Reshaping a nanobody against a putative acetyltransferase from Vibrionaceae

Let us begin with a lysine. It sits in a loop of our target, a putative acetyltransferase from Vibrionaceae, where the backbone of a nanobody's CDR3 runs past and hydrogen-bonds to it. The structures and binding effects here are all computed rather than measured, so they may be mistaken.

The target: MFLSGTGIVYAIVLKETMEVIGTVSFPKIENGEGLLGYWLGVPYWGNGYATEASSLLISYMKEHRGLTQLQVTHLADNARSRSVINKLGVTYKGNQINHLQGKEREVCVYISTL

The starting nanobody: QVQLVESGGGLVQAGGSLKVSCAASGRTSGIAIMAWFRQAPGKEREFVSGILRSGRPKYADSVKGRFTISRDNTKNTVSLQMDSLKPEDTAVYYCAALRPTSGKVLIFQLADYWGQGTQVTVSS

Co-folded model of the target and the binder:
């Protein structure tokens, strides 16, 4: 599923099968700073796909859409997302409380200057 | 480096058939996947069908059993035979081509090459 507008959400596809397995996104980009998001279907976890897809989109955004600063977050108790994010080469900056789905949730925040 | 030109679009009544084609020119030896997307007014561009260099096809669920993709590697063309057309198939159909990368995933919206599109209109 491809989206347009103020944010970008793109489908991640396996080359061998052409199956859509998840999404990778920048829901908002301001002043060259973008928040990276991704989602991967459970059967596809553990293969490096989210990291690979995120790296592809980051490179595209840096080269073509003026991205200069990257932010990415994960829920503080989400070790799996932590593993994916650490492989992107970002720097941990601390935790914060975000309002997610009507609740306050603690997230770990990472940044990189591109 | 690679140019893609679609043809064969037009107006057809519901239940009818239409074939769209895409000719690739230039440095075509590096094309791993050729695919069709479509975009209806007010909607996002969506995947329709793709075909590997080997000839292995893939179809979106909405077109399975009605559309057939084929590829002629000697002419560097890909075709989409569209049967049992419905009004909801009305869209601009775009050809796309992707070069191989070293990884195992890709992002279709970042396809390396896109055609200009051909209009398919299915009247009720």
């Amino acid at each position: 599923m491809f989206l347009s507008g103020t944010g970008i959400v793109y489908a991640i596809v396996l080359k061998e099968t052409m199956e859509v397995i998840g999404t990778v996104s920048f829901p908002k980009i301001e002043n060259g700073e973008g928040l990276l998001g991704y989602w991967l279907g459970v059967p596809y976890w553990g293969n490096g796909y989210a990291t690979e897809a995120s790296s592809l989109l980051i490179s595209y955004m840096k080269e073509h859409r003026g991205l200069t600063q990257l932010q990415v977050t994960h829920l503080a108790d989400n070790a799996r997302s932590r593993s994916v994010i650490n492989k992107l080469g970002v720097t941990y900056k601390g935790n914060q409380i975000n309002h997610l789905q009507g609740k306050e949730r603690e997230v770990c925040v990472y940044i990189s200057t591109l | 480096q690679v140019q893609l030109v679609e043809s064969g679009g037009g107006l057809v009544q519901a239940g009818g058939s239409l074939k769209v084609s895409c000719a690739a020119s230039g440095r075509t030896s590096g094309i791993a996947i050729m695919a069709w997307f479509r975009q209806a007014p007010g909607k996002e561009r969506e995947f329709v069908s793709g075909i590997l260099r080997s000839g292995r096809p893939k179809y979106a669920d909405s077109v399975k059993g009605r559309f057939t993709i084929s590829r002629d590697n000697t002419k560097n063309t890909v075709s989409l035979q569209m049967d049992s057309l419905k009004p909801e198939d009305t869209a601009v159909y775009y050809c796309a081509a992707l070069r191989p990368t070293s990884g195992k995933v890709l992002i279709f919206q970042l396809a390396d090459y896109w055609g200009q599109g051909t209009q398919v209109t299915v009247s009720s």

Numbering runs sequentially along each chain, with no antibody scheme, which makes our lysine Lys15. CDR3 also meets the target strand bearing Tyr10 and Val13 and the helix bearing Glu52 and Tyr60, while CDR2 rests on the target's Met18. Each variant replaces a nanobody residue in the best design so far, which we call the reference, and is compared with it.

V105T, in CDR3, is predicted to be tolerated. Valine lies against the target's Ile12, Tyr49, Glu52 and Ala53. The similarly shaped threonine keeps Ile12, Tyr49 and a backbone hydrogen bond to Glu52, trading the remaining packing for a side-chain bond to that glutamate. The nanobody's Phe108 also reaches the target's Met18. The trade seems even, and the reference stands.

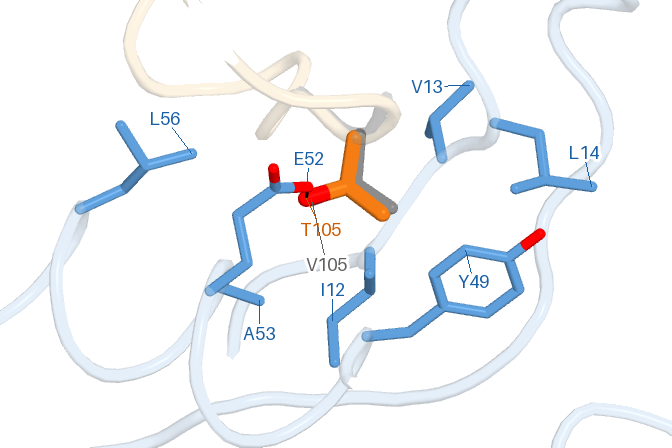
V105T, with the old side chain gray, the new one orange and target residues blue, including Ile12, Tyr49, Glu52 and Ala53. Throughout, dashed lines are the polar contacts of just the one model drawn; the text follows the consensus of the predictions, so the two can differ.

Further along CDR3, L110V is predicted to be severely damaging. Leucine lies against the target's Tyr10 and Tyr60, whereas with valine the nanobody cannot be placed reliably. Both are hydrophobic, so leucine's reach or shape probably matters.

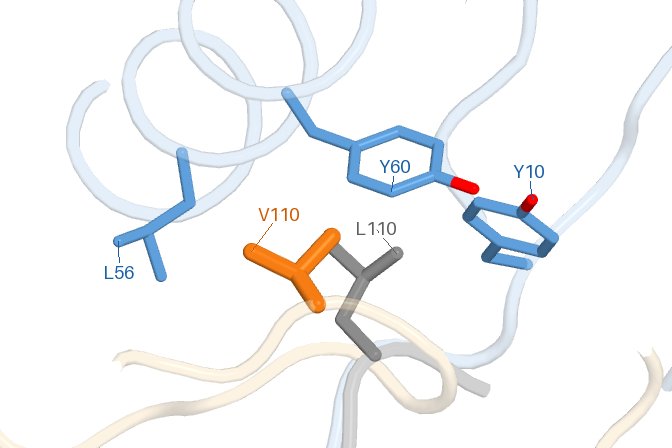
L110V beside the target's Tyr10, Leu56 and Tyr60.

S102N comes out level by the score. This CDR3 serine only grazes the target's Lys15, and asparagine does the same. With nothing gained from a larger polar group, serine stays.

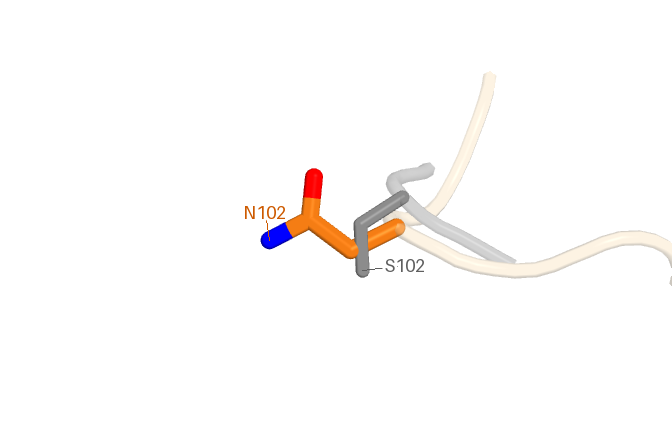
S102N, with no target residue close enough to draw.

For Q109W, the prediction is harmful. The CDR3 glutamine rests on the target's Tyr10. We might imagine tryptophan stacking there, but no dependable model of the complex emerges. Perhaps its rigid bulk cannot fit where a flexible side chain does.

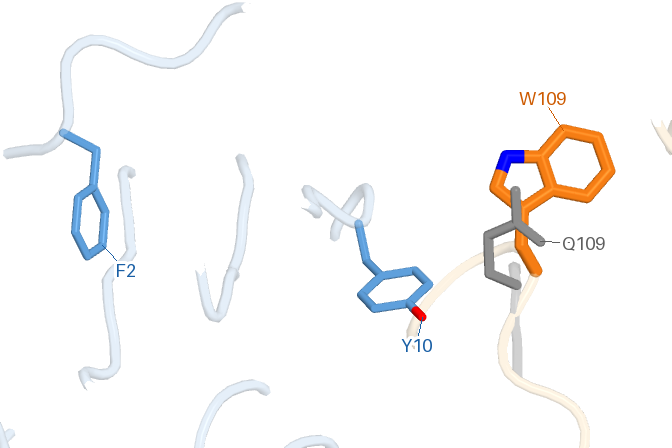
Q109W near the target's Phe2 and Tyr10.

L106F is predicted to be harmless, without displacing the reference. Here CDR3 bonds backbone to backbone with the target's Val13, while leucine leans on Val13 and Lys15. Phenylalanine preserves all of this, suggesting room for a ring but no reward for one.

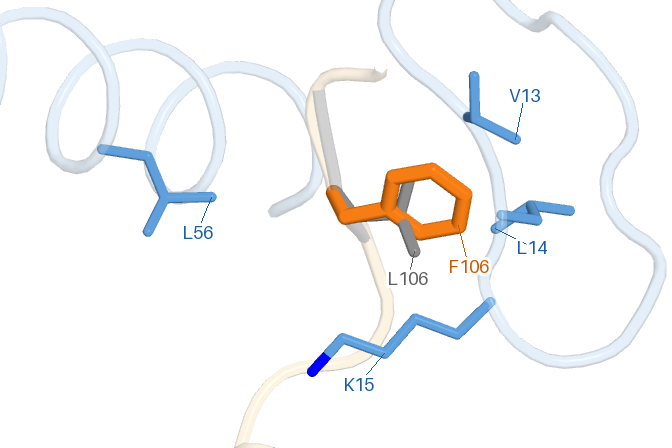
L106F with the target's Val13, Leu14, Lys15 and Leu56.

At the same position, L106D is predicted to be very harmful. Aspartate might seem a natural partner for the target's Lys15, yet leucine's packing and backbone pairing give way to an uncertain complex. A short, charged group probably makes poor cover for Val13 and the lysine's hydrocarbon stem, and is costly to take out of water.

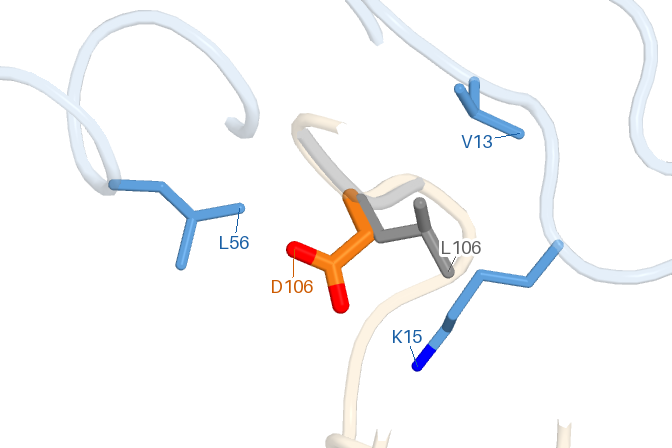
L106D with the target's Val13, Lys15 and Leu56.

L110S is far inferior by the score. Where leucine spans the target's Tyr10 and Tyr60, small, polar serine leaves no trustworthy arrangement to inspect. Together with valine, it suggests that these rings need a substantial nonpolar partner.

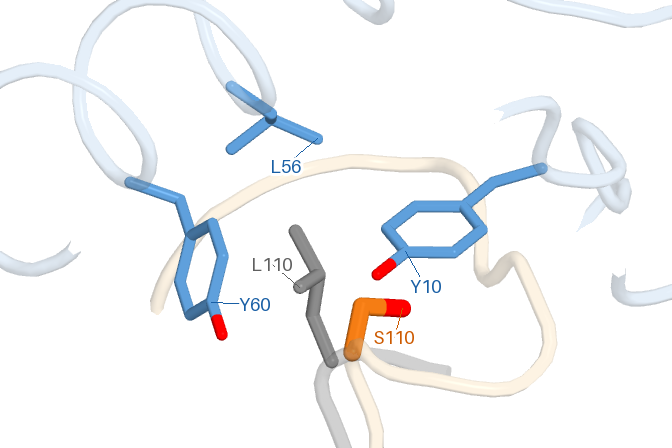
L110S, laid onto the earlier design's pose, with the target's Tyr10, Leu56 and Tyr60.

Over in CDR2, R56Y is predicted to be tolerated. Arginine merely brushes the target's Glu16 and Met18. Tyrosine settles against Thr17 between them, and the nanobody's Leu52 picks up the target's Glu16. The added packing brings no clear predicted benefit, so arginine remains.

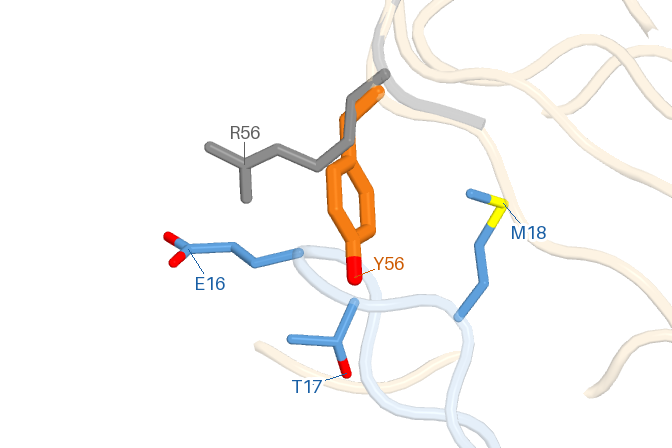
R56Y beside the target's Glu16, Thr17 and Met18.

The score is essentially unmoved by I51V, also in CDR2. Isoleucine and the slightly smaller valine both make only glancing contact with the target's Met18, so the missing methyl group seems unimportant. Our reference is still the starting design.

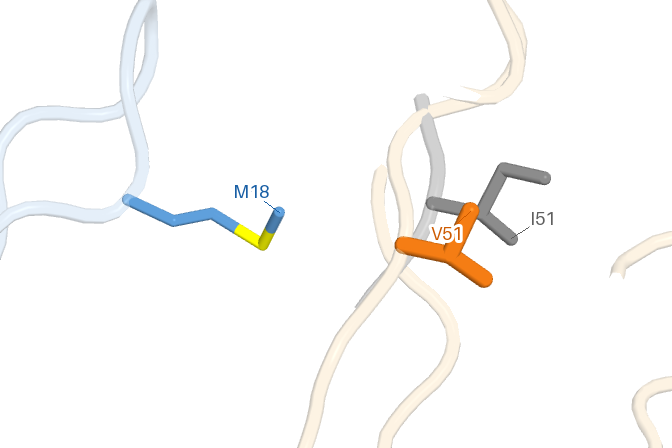
I51V near the target's Met18.

Back in CDR3, G103N is predicted to be strongly advantageous. Glycine offers a backbone hydrogen bond to the target's Lys15. Asparagine keeps it and adds packing against Glu52 on the target's helix. Elsewhere, the nanobody's Thr101 loses a hydrogen bond to Lys15, and its Ile107 leaves the target's Leu57. Bridging loop and helix plausibly outweighs those losses. This variant becomes the reference.

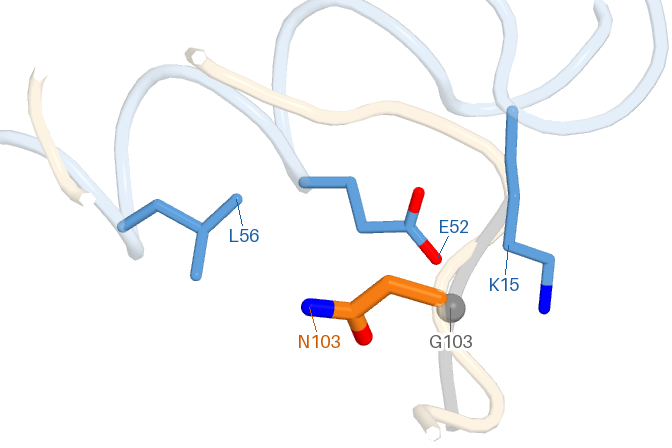
G103N with the target's Lys15, Glu52 and Leu56.

Next door, S102G is far inferior to this new reference by the score. Serine skims the target's Lys15 and Glu52, while glycine holds no lasting contact. The nanobody's Ile33 and Ile107 even gain packing on the target's Met18 and Leu57, respectively, so contacts hardly explain the drop. Glycine may make the loop too flexible.

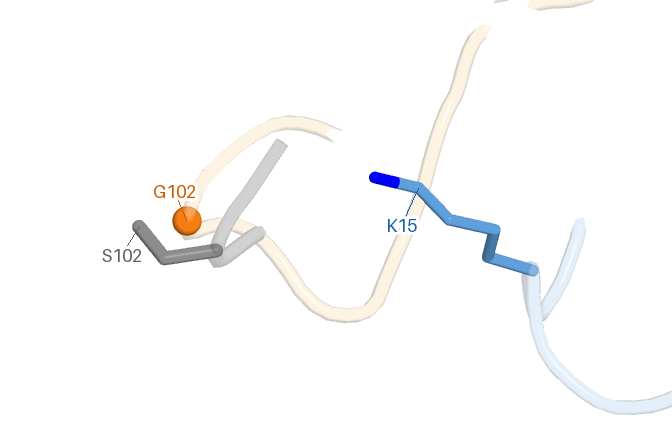
S102G near the target's Lys15.

L106Y is predicted to be harmless. Like leucine, tyrosine pairs with the backbone of the target's Val13 and lies against Lys15. The nanobody's Lys104 gains a hydrogen bond to the backbone of the target's Asn47 and packing on Glu52, and the nanobody's Ile33 meets the target's Met18. Again a ring fits without clear advantage, and leucine stays.

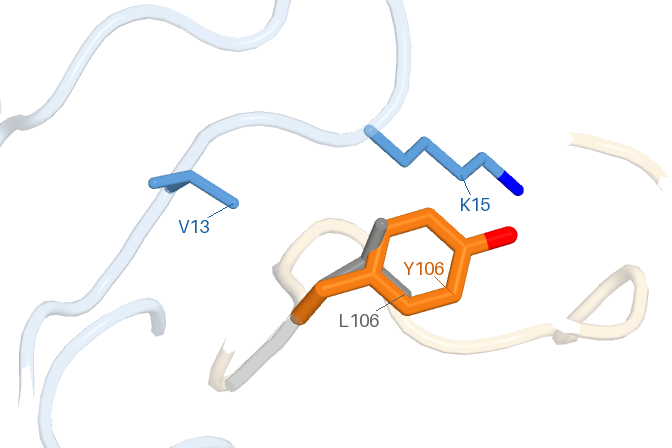
L106Y with the target's Val13 and Lys15.

With F108N, the prediction is severely damaging. In the reference, this CDR3 phenylalanine covers the target's Val13 and Met18. With asparagine, the nanobody's placement becomes uncertain. A small amide is presumably a poor match for those greasy side chains.

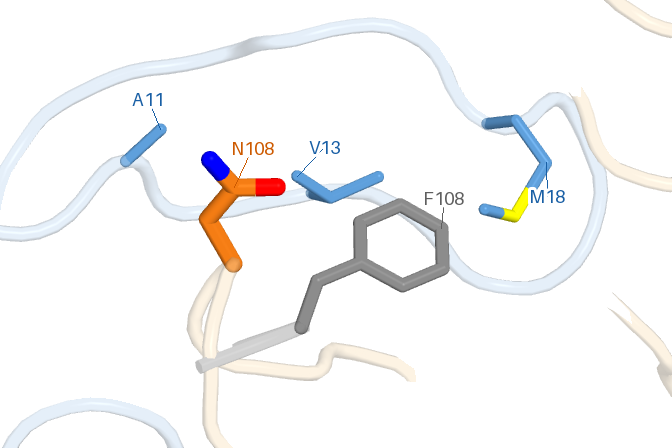
F108N with the target's Ala11, Val13 and Met18.

In CDR2, L52F is inferior by the score. Leucine and phenylalanine both rest on the target's Met18. The nanobody's Ile33, Arg56 and Ile107 even gain contacts with the target's Met18, Glu16 and Leu57, respectively. The contacts leave the setback unexplained, though the larger ring may fit awkwardly.

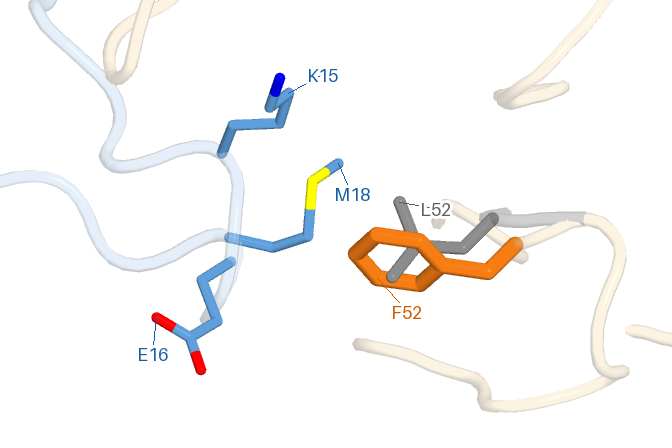
L52F beside the target's Lys15, Glu16 and Met18.

F108I is predicted to be harmful. Phenylalanine's packing on the target's Val13 and Met18 dwindles to a faint touch on Ala11 and Val13, although the nanobody's Ile107 gains the target's Leu56 and Leu57. The loss is milder than with asparagine, suggesting that hydrophobicity helps but the ring's reach matters too.

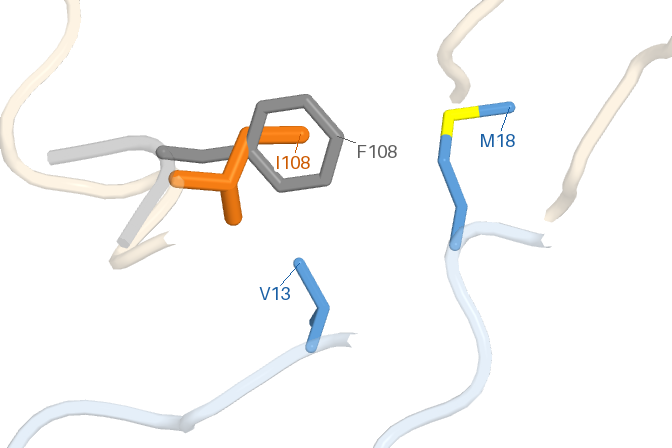
F108I with the target's Val13 and Met18.

N103S is predicted to be helpful. Serine keeps asparagine's backbone bond to the target's Lys15 and its packing on Glu52, and adds a hydrogen bond to that glutamate, while the nanobody's Val105 loses its backbone bond there. In CDR2, Arg56 now bonds to the backbone of the target's Glu16 and leans on Met18, and the nanobody's Lys58 reaches the target's Val13. A hydroxyl suits a carboxylate, which may explain the gain, though the CDR2 contacts could contribute. Serine is carried forward.

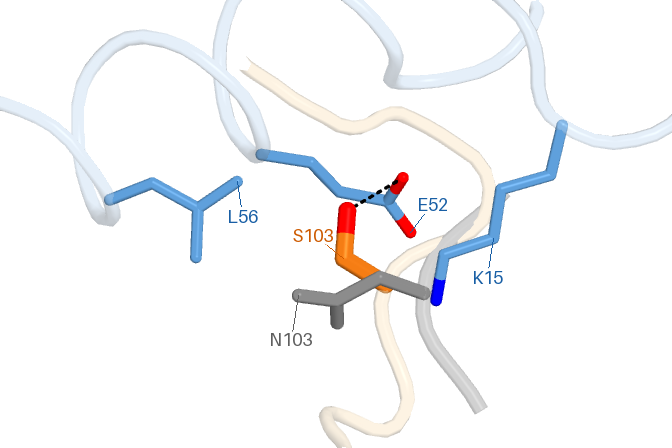
N103S with the target's Lys15, Glu52 and Leu56.

That gives us the best design overall, which differs from the start only by G103S. It is far superior to the start by the score, and its interface is modelled with confidence.

The final nanobody: QVQLVESGGGLVQAGGSLKVSCAASGRTSGIAIMAWFRQAPGKEREFVSGILRSGRPKYADSVKGRFTISRDNTKNTVSLQMDSLKPEDTAVYYCAALRPTSSKVLIFQLADYWGQGTQVTVSS

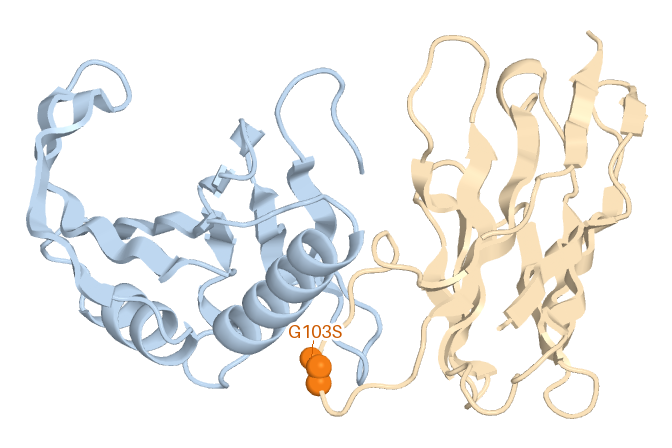
The whole final complex, with the target pale blue, the nanobody pale orange and the G103S side chain as orange spheres.

So what does this target want? The predictions favor a CDR3 whose backbone bonds to the target's Val13 and Lys15, with a small polar side chain at nanobody position 103 reaching the target's Glu52, serine being the best of those tried. They favor leucine at 110 against the target's Tyr10 and Tyr60, phenylalanine at 108 over its Val13 and Met18, and leucine or an aromatic ring at 106. Nanobody positions 51, 56 and 105 accept the replacements tried without gain.

The predictions argue against shortening the nanobody's Leu110, removing its ring at 108, or placing aspartate at 106 or glycine at 102. They also prefer its Leu52 and Gln109 to the bulkier aromatics tried there.